# Tuning a minibinder against a heme NO-binding domain-containing protein

Our target is a heme NO-binding domain-containing protein from Kordiimonas.

Target sequence: MKGIVFTEFLSMVDEVFSPLVTEEIILACDLKTGGAYTSVGTYDYKELVALVVALSKRTETPVSQLVKAFGEYLFFALVKNFPEHIDTNQDIFSFLESIEDYIHIEVKKLYPDAQLPTIACEQPQNGTLLFDYKSRCPFADLAEGLITACAEHFKVAVSITREKVCETGTSATFMIQKMA

Starting minibinder: DIFEELYKEYGDDEPFFERIKELFEWFYEKIKNGEITKEEVKKRVEKYLLKRFSGEQRKLIKKALKLLLENA

Here is the predicted structure of the unmutated complex.
Amino acid sequence: MKGIVFTEFLSMVDEVFSPLVTEEIILACDLKTGGAYTSVGTYDYKELVALVVALSKRTETPVSQLVKAFGEYLFFALVKNFPEHIDTNQDIFSFLESIEDYIHIEVKKLYPDAQLPTIACEQPQNGTLLFDYKSRCPFADLAEGLITACAEHFKVAVSITREKVCETGTSATFMIQKMA
Amino acid sequence: DIFEELYKEYGDDEPFFERIKELFEWFYEKIKNGEITKEEVKKRVEKYLLKRFSGEQRKLIKKALKLLLENA
């Protein structure tokens, strides 16, 4: 998992909660890194899971809700840092369909060792996209948060439902329907 | 209170000052109770916490660390 995911997560905790909460959750975890991340580094995703679980306990907030909220936060951090890759698309579905064949390729140029989810898209009918997510990491809620914030960025009202529930969070099929 | 002096240097970011004061009061209690050492706190602040902030916010954190190390 790329270090920018960790640095953005800690920045979110600083901003949404406080620097005290950030230091509390790091202290509560026995992390190999000690909570030290660089945006360009590569780290074990299990450290993010540990931090999210500690945050869940500290704030009495469900893990799924925190992971989804982080997905929303991370999307806007990506827009801020890489606007040319996001703002060149004029439609949310065109953007989501481009992730596997364009966004992931560009990420691999910068981070050749990046472990990225596998994404497949299909439009079964006008106004509906099936977004199939598979990953080694248990972050389907993160993908949902990213899609949610993506819809906000494109100013499109959508409904997002999961066609199949994966309890480990390593796979999901999202049905995305434009509402207006 | 040890961290009251920080008030003079907070600038226009009063909510950030209160958050940093709260954090460093928490560090002080942890050191006092033997749950963490001064050396561990210094390492965490200098290597990790400071990198997440810049400008006047970083200056405030540096001042808070100095006060902590002098008084704990």
């Amino acid at each position: 998992m790329k270090g920018i995911v960790f640095t953005e997560f800690l920045s979110m905790v600083d901003e949404v909660f406080s620097p005290l909460v950030t230091e509390e959750i790091i202290l509560a975890c026995d992390l190999k890194t000690g909570g030290a991340y660089t945006s360009v580094g590569t780290y074990d995703y299990k450290e993010l899971v540990a931090l999210v679980v500690a945050l869940s306990k500290r704030t009495e907030t469900p893990v799924s809700q925190l992971v989804k909220a982080f997905g929303e936060y991370l999307f806007f951090a990506l827009v801020k840092n890489f606007p040319e890759h996001i703002d060149t698309n004029q439609d949310i579905f065109s953007f989501l369909e481009s992730i596997e064949d364009y966004i992931h390729i560009e990420v691999k140029k910068l981070y050749p060792d990046a472990q990225l989810p596998t994404i497949a898209c299909e439009q079964p009918q006008n106004g509906t996209l099936l977004f199939d997510y598979k990953s080694r990491c248990p972050f389907a809620d993160l993908a949902e948060g990213l899609i949610t914030a993506c819809a906000e960025h494109f100013k499109v009202a959508v409904s997002i439902t999961r066609e199949k529930v994966c309890e480990t969070g390593t796979s999901a099929t999202f049905m995305i329907q434009k509402m207006a | 209170d040890i961290f009251e002096e920080l008030y003079k240097e907070y600038g226009d970011d009063e909510p950030f000052f209160e958050r940093i004061k709260e954090l460093f009061e928490w560090f002080y209690e942890k050191i006092k109770n033997g749950e963490i050492t001064k050396e561990e706190v210094k390492k965490r602040v200098e290597k990790y916490l400071l990198k997440r902030f810049s400008g006047e916010q970083r200056k405030l954190i540096k001042k808070a660390l100095k006060l902590l190390l002098e008084n704990a």

Every structure and every outcome here is computed, and none has been measured.

## Trial 1: I2→K + E22→R

When you put I2→K + E22→R into the binder, predicted affinity falls sharply. The binder's I2, in helix 1, has no lasting contact with the target, while its E22, in helix 2, rests against target L20. The variant has no reliable pose to inspect. We might suspect the charge reversal at the interface, but losing a hydrophobic side chain at position 2 could also unsettle the fold.

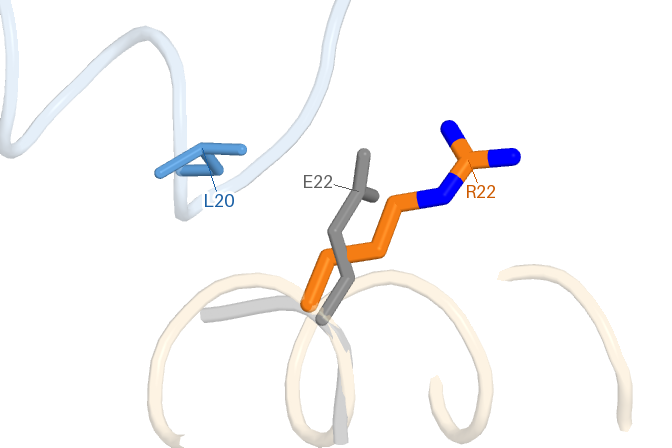
E22→R near target L20, with the variant overlaid on the earlier pose, the old side chain gray, the new one orange and target residues blue. In every panel, a dashed line is a polar contact in that particular model; some don't hold up in repeat predictions, and the text doesn't count them.

## Trial 2: E22→G + R44→E

So, E22→G + R44→E versus the parent sequence: the variant is predicted to bind far more weakly. The binder's R44, in helix 3, forms a salt bridge with target E23, lies against target I26 and hydrogen-bonds to the backbone of target G34. The model cannot place the variant with confidence. Glutamate would plausibly repel E23, and glycine leaves no side chain to meet target L20.

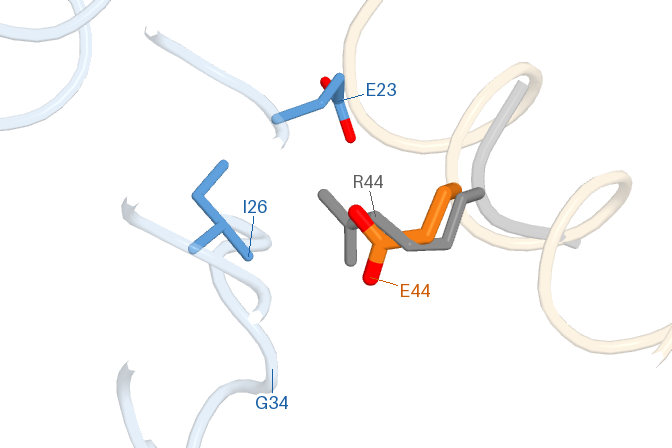
R44→E with target E23, I26 and G34, the variant overlaid on the earlier pose.

## Trial 3: E22→Y + L23→P

Per the model, binding after E22→Y + L23→P moves steeply downward from the parent sequence. The binder's L23 nestles against target P19, L20 and E23, and its neighbor E22 also meets L20. No dependable pose emerges. Proline lacks the backbone hydrogen a helix needs, so a distorted helix 2 is a likely cause, and we learn little about the tyrosine.

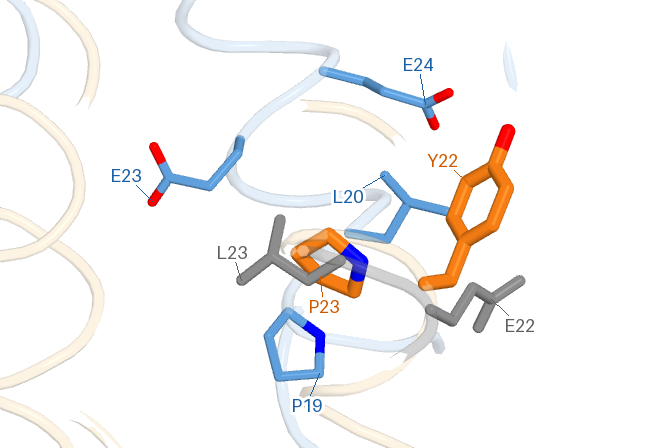
L23→P and E22→Y with target P19, L20, E23 and E24, the variant overlaid on the earlier pose.

## Trial 4: R19→Y + F53→L

If R19→Y + F53→L is introduced, binding is expected to weaken greatly. The binder's R19, in helix 2, lies along target S18 and P19, and its loop residue F53 covers target D14 and P19. Both mutations therefore alter what surrounds the same proline. Perhaps a rigid tyrosine fits poorly, or leucine covers too little, but the variant's placement is too uncertain to tell.

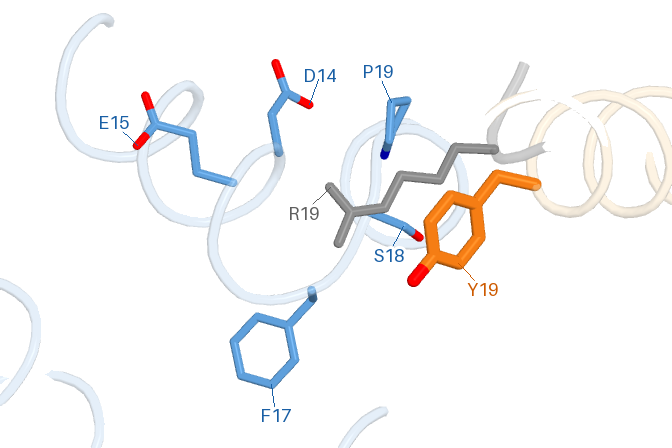
R19→Y with target D14, E15, F17, S18 and P19.

## Trial 5: L23→F + L49→M

Carrying L23→F + L49→M, the modelled complex appears much less stable than with the parent sequence. The binder's L23 already touches target P19, L20 and E23, whereas its L49, in helix 3, only grazes E23. Both replacements stay hydrophobic, yet no convincing pose remains. Shape seems to matter here, and a phenyl ring may crowd the space that leucine fills.

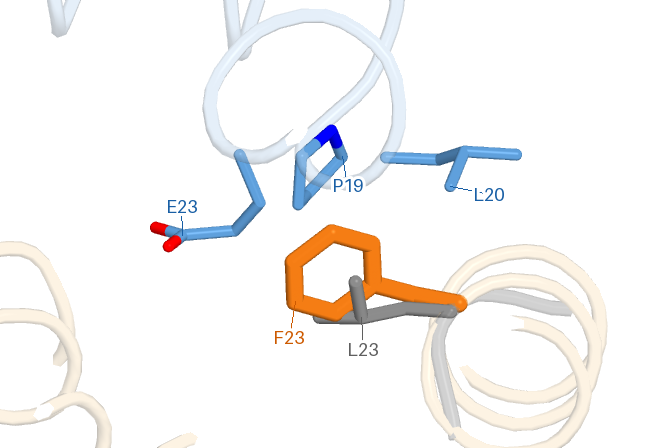
L23→F with target P19, L20 and E23, the variant overlaid on the earlier pose.

## Trial 6: P15→I + K30→L

P15→I + K30→L appears beneficial to predicted binding. Neither of these helix 2 residues makes lasting contact in the parent sequence. Afterward, I15 still makes none, but the binder's L30 brushes target L27. Its R44 also settles against L27, giving up the hydrogen bond to target G34.

Leucine may suit this hydrophobic patch better than lysine, and removing proline may steady the helix. We cannot separate the two effects, and we carry both mutations forward as the new parent sequence.

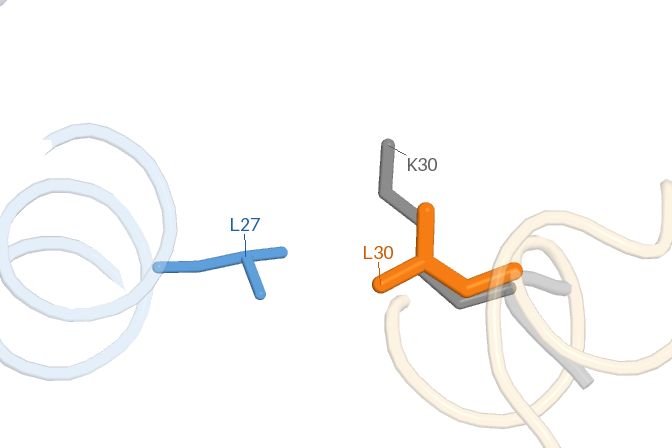
K30→L beside target L27.

## Trial 7: W26→L + L49→H

When you put W26→L + L49→H into the binder, computed affinity drops a long way. The binder's W26, in helix 2, spreads across target L20, E23, E24 and L27, and its L49 now leans on E23. The variant finds no trustworthy pose. Leucine probably cannot cover what tryptophan's broad ring does, though the polar histidine may share the blame.

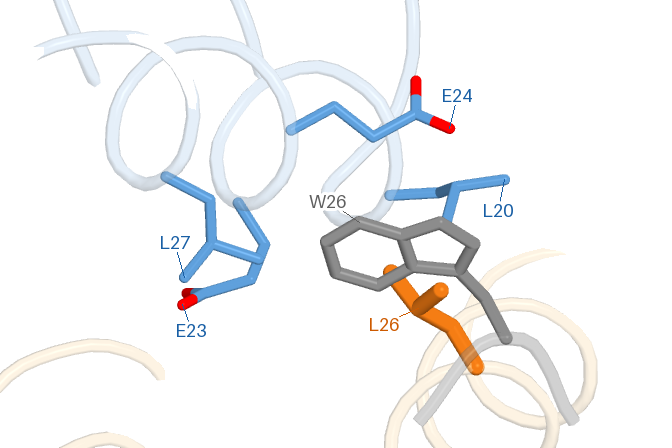
W26→L with target L20, E23, E24 and L27.

## Trial 8: K8→D + L49→H

So, K8→D + L49→H versus the parent sequence: the variant binds more weakly in the prediction. Binder position 8, in helix 1, stays clear of the target. H49 keeps leucine's contact with target E23 and adds a hydrogen bond to it.

Now look at the neighbors. The binder's R52 loses its salt bridge to E23 and its contact with target L10, and its F53 leaves target P19. Histidine may be competing with arginine for the same carboxylate, although K8→D could contribute. A new hydrogen bond need not be a net gain.

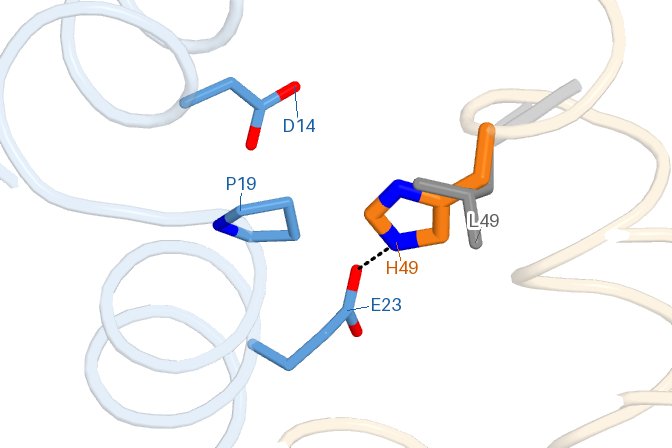
L49→H with target D14, P19 and E23, the old binder overlaid on the new pose.

## Trial 9: R44→L + R52→K

Per the model, binding after R44→L + R52→K moves far downward. In the parent sequence, both helix 3 arginines form salt bridges with target E23. R44 also bonds to that residue's backbone and touches target L27, while R52 bridges to target D14 and rests on target L10 and T22.

The variant's position is unresolved. Leucine removes one charge, and lysine, though positive, may not span two carboxylates as arginine can.

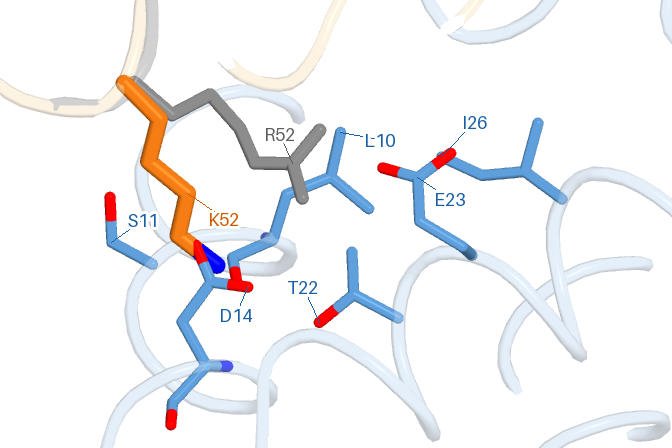
R52→K with target L10, S11, D14, T22, E23 and I26, the variant overlaid on the earlier pose.

## Trial 10: W26→F + L49→H

If W26→F + L49→H is introduced, we expect much weaker binding. The binder's F26 reaches the same target residues as tryptophan, and H49 again hydrogen-bonds to target E23. Elsewhere, the binder's Y48 picks up target L10 and T22, and its R52 bonds to target S11. But its R19 loses a bond to the target D14 backbone, its L23 leaves target L20, and its R44 leaves target L27.

This predicted loss exceeds that of trial 8, which shares H49. That hints that the smaller ring supports the interface less well, though it is never tested alone.

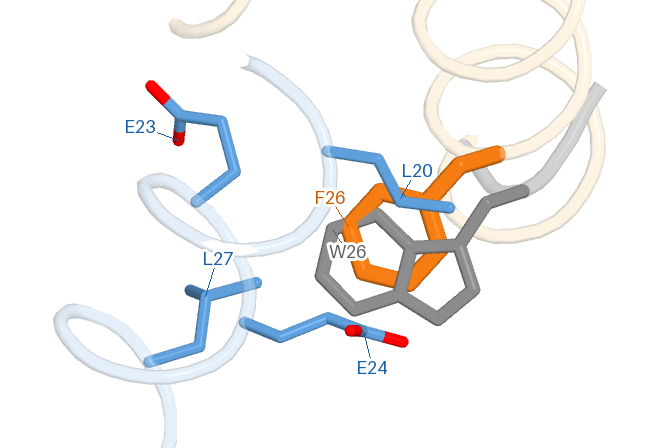
W26→F with target L20, E23, E24 and L27.

## Trial 11: R19→Q + K63→D

Carrying R19→Q + K63→D, the predicted complex appears more stable than with the parent sequence. The binder's Q19 still lies along target S18 and P19, but lacks arginine's hydrogen bonds to the backbone of target D14 and F17. Binder position 63, in helix 4, is away from the target before and after. The binder's R44 also lets go of target L27, and its R52 of target L10.

The contacts do not explain the gain, though those backbone bonds seem dispensable. Both mutations join the parent sequence.

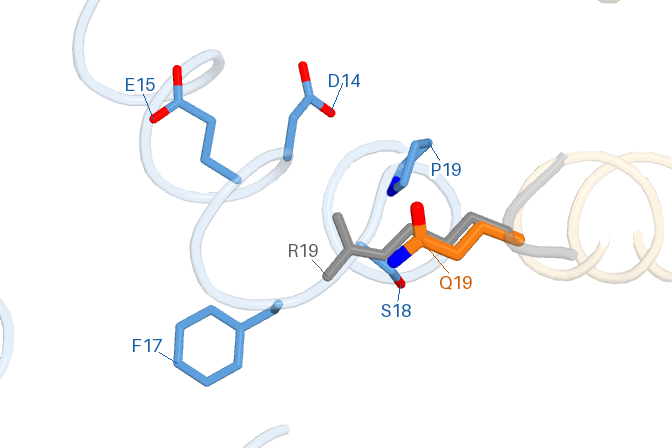
R19→Q with target D14, E15, F17, S18 and P19.

## Trial 12: F16→I + F27→L

F16→I + F27→L appears strongly detrimental to predicted binding. These two helix 2 phenylalanines make only glancing contact, F16 with target P19 and F27 with target E23, yet the variant has no credible pose. Such light contacts hardly account for that. The rings may instead support the binder's own core and hold helix 2 in position.

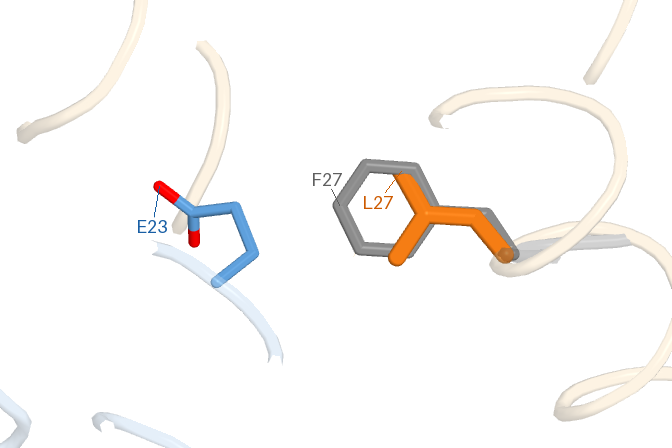
F27→L near target E23, the variant overlaid on the earlier pose.

## Trial 13: D1→S + Y48→G

When you put D1→S + Y48→G into the binder, predicted affinity rises. The binder's first residue stays off the target either way. Its Y48, in helix 3, touches target A36, and glycine gives that contact up. Meanwhile, the binder's R52 regains target L10, and its F53 loses target P19.

Removing the ring may give R52, one helical turn away, room to settle, but we cannot exclude a contribution from serine. Both mutations go into the parent sequence.

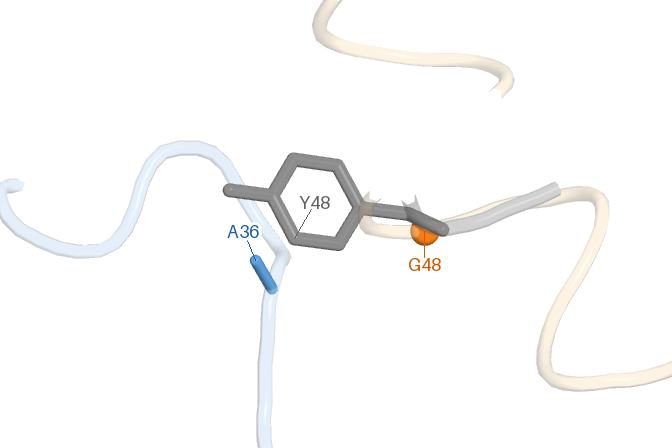
Y48→G near target A36.

## Trial 14: R44→F + F53→K

So, R44→F + F53→K versus the parent sequence: the model has the variant binding much more weakly. By now the binder's R44 rests only on target L27, and its F53 only on target D14. You might expect phenylalanine to suit a leucine, and lysine an aspartate, but no reliable pose results. Position 44 may still need positive charge near this acidic surface, or position 53 may need its ring.

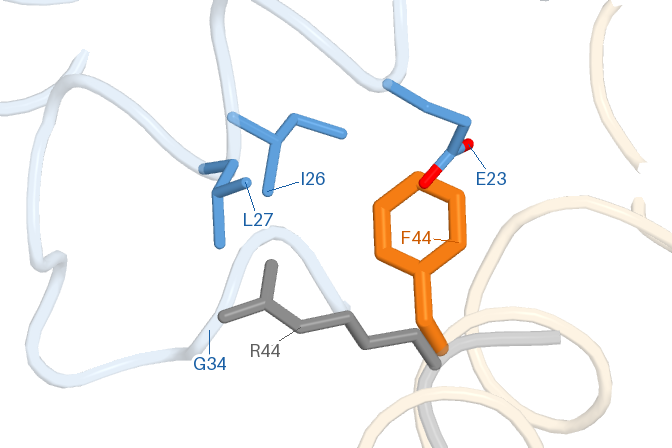
R44→F with target E23, I26, L27 and G34, the variant overlaid on the earlier pose.

## Trial 15: W26→Q + F53→M

Per the model, binding after W26→Q + F53→M moves sharply downward. We remove the binder ring spanning target L20, E23, E24 and L27, along with the one against target D14, and the model cannot settle on a placement. A smaller, polar glutamine probably covers the two leucines poorly, and flexible methionine may be no substitute for phenylalanine.

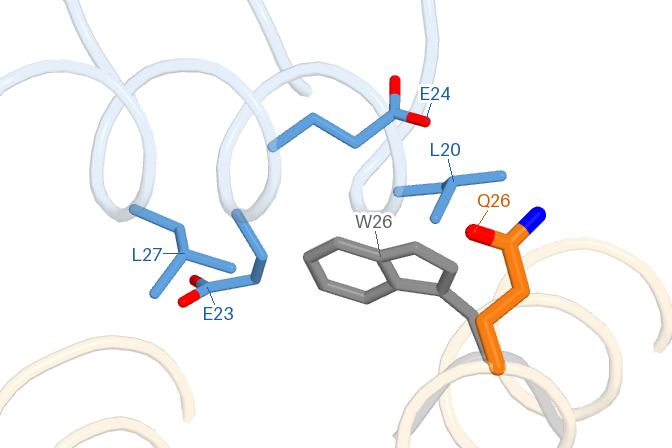
W26→Q with target L20, E23, E24 and L27, the variant overlaid on the earlier pose.

## Trial 16: K42→I + R44→K

If K42→I + R44→K is introduced, predicted binding stays about the same. Binder position 42, in helix 3, has no lasting target contact in either form. K44 trades arginine's contact with target L27 for light touches on target E23, I26 and L27. Unlike the glutamate, leucine and phenylalanine tried here, lysine keeps a long, positive side chain, which may be why it is tolerated. We keep the parent sequence.

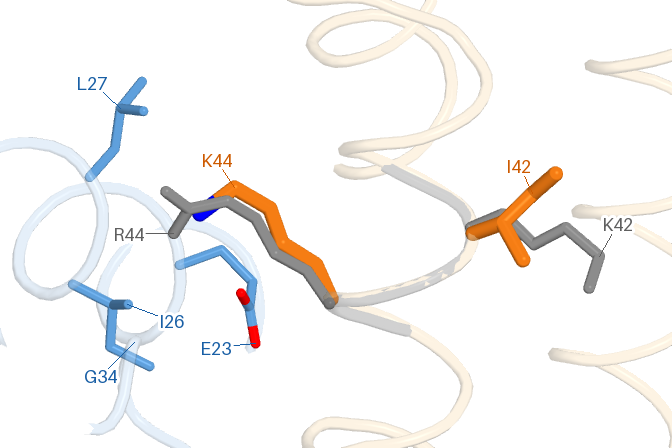
R44→K and K42→I with target E23, I26, L27 and G34.

## What this target wants from a binder

The best design comes from trial 13 and carries D1→S + P15→I + R19→Q + K30→L + Y48→G + K63→D. It is predicted to bind far better than the starting design, with a confidently modelled interface.

Final sequence: SIFEELYKEYGDDEIFFEQIKELFEWFYELIKNGEITKEEVKKRVEKGLLKRFSGEQRKLIKDALKLLLENA

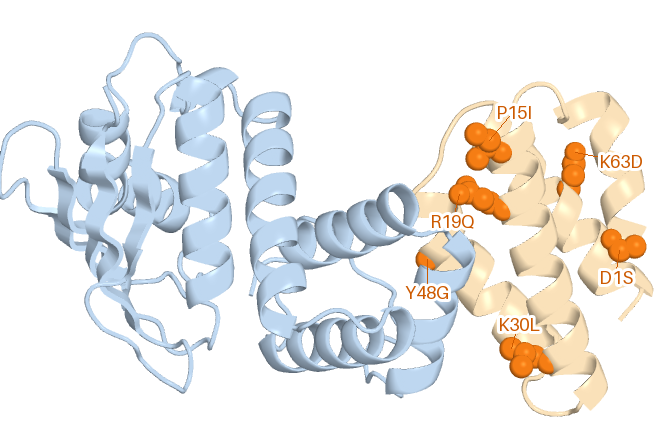
The final complex, with the target pale blue, the binder pale orange and side chains that differ from the start as orange spheres.

The predictions favor a binder whose helix 2 covers the target from S18 to L27. On the binder, that means a broad tryptophan at 26 across target L20, E23, E24 and L27, with leucine at 23 and phenylalanine at 27 beside it. The binder's Q19 and I20 meet target P19, and its E22 meets target L20.

For the target's acidic residues, the predictions favor arginine at binder position 52, bridging D14 and E23, and phenylalanine at 53 against D14. Position 44 appears to want a long, positive side chain, either arginine or lysine, while position 48 can do without a side chain.

They disfavor proline or extra bulk at binder position 23, smaller residues at 26, histidine at 49, acidic or hydrophobic residues at 44, and replacing the rings at 16, 27 and 53. Because every mutation arrives with a partner, each of these preferences remains an inference.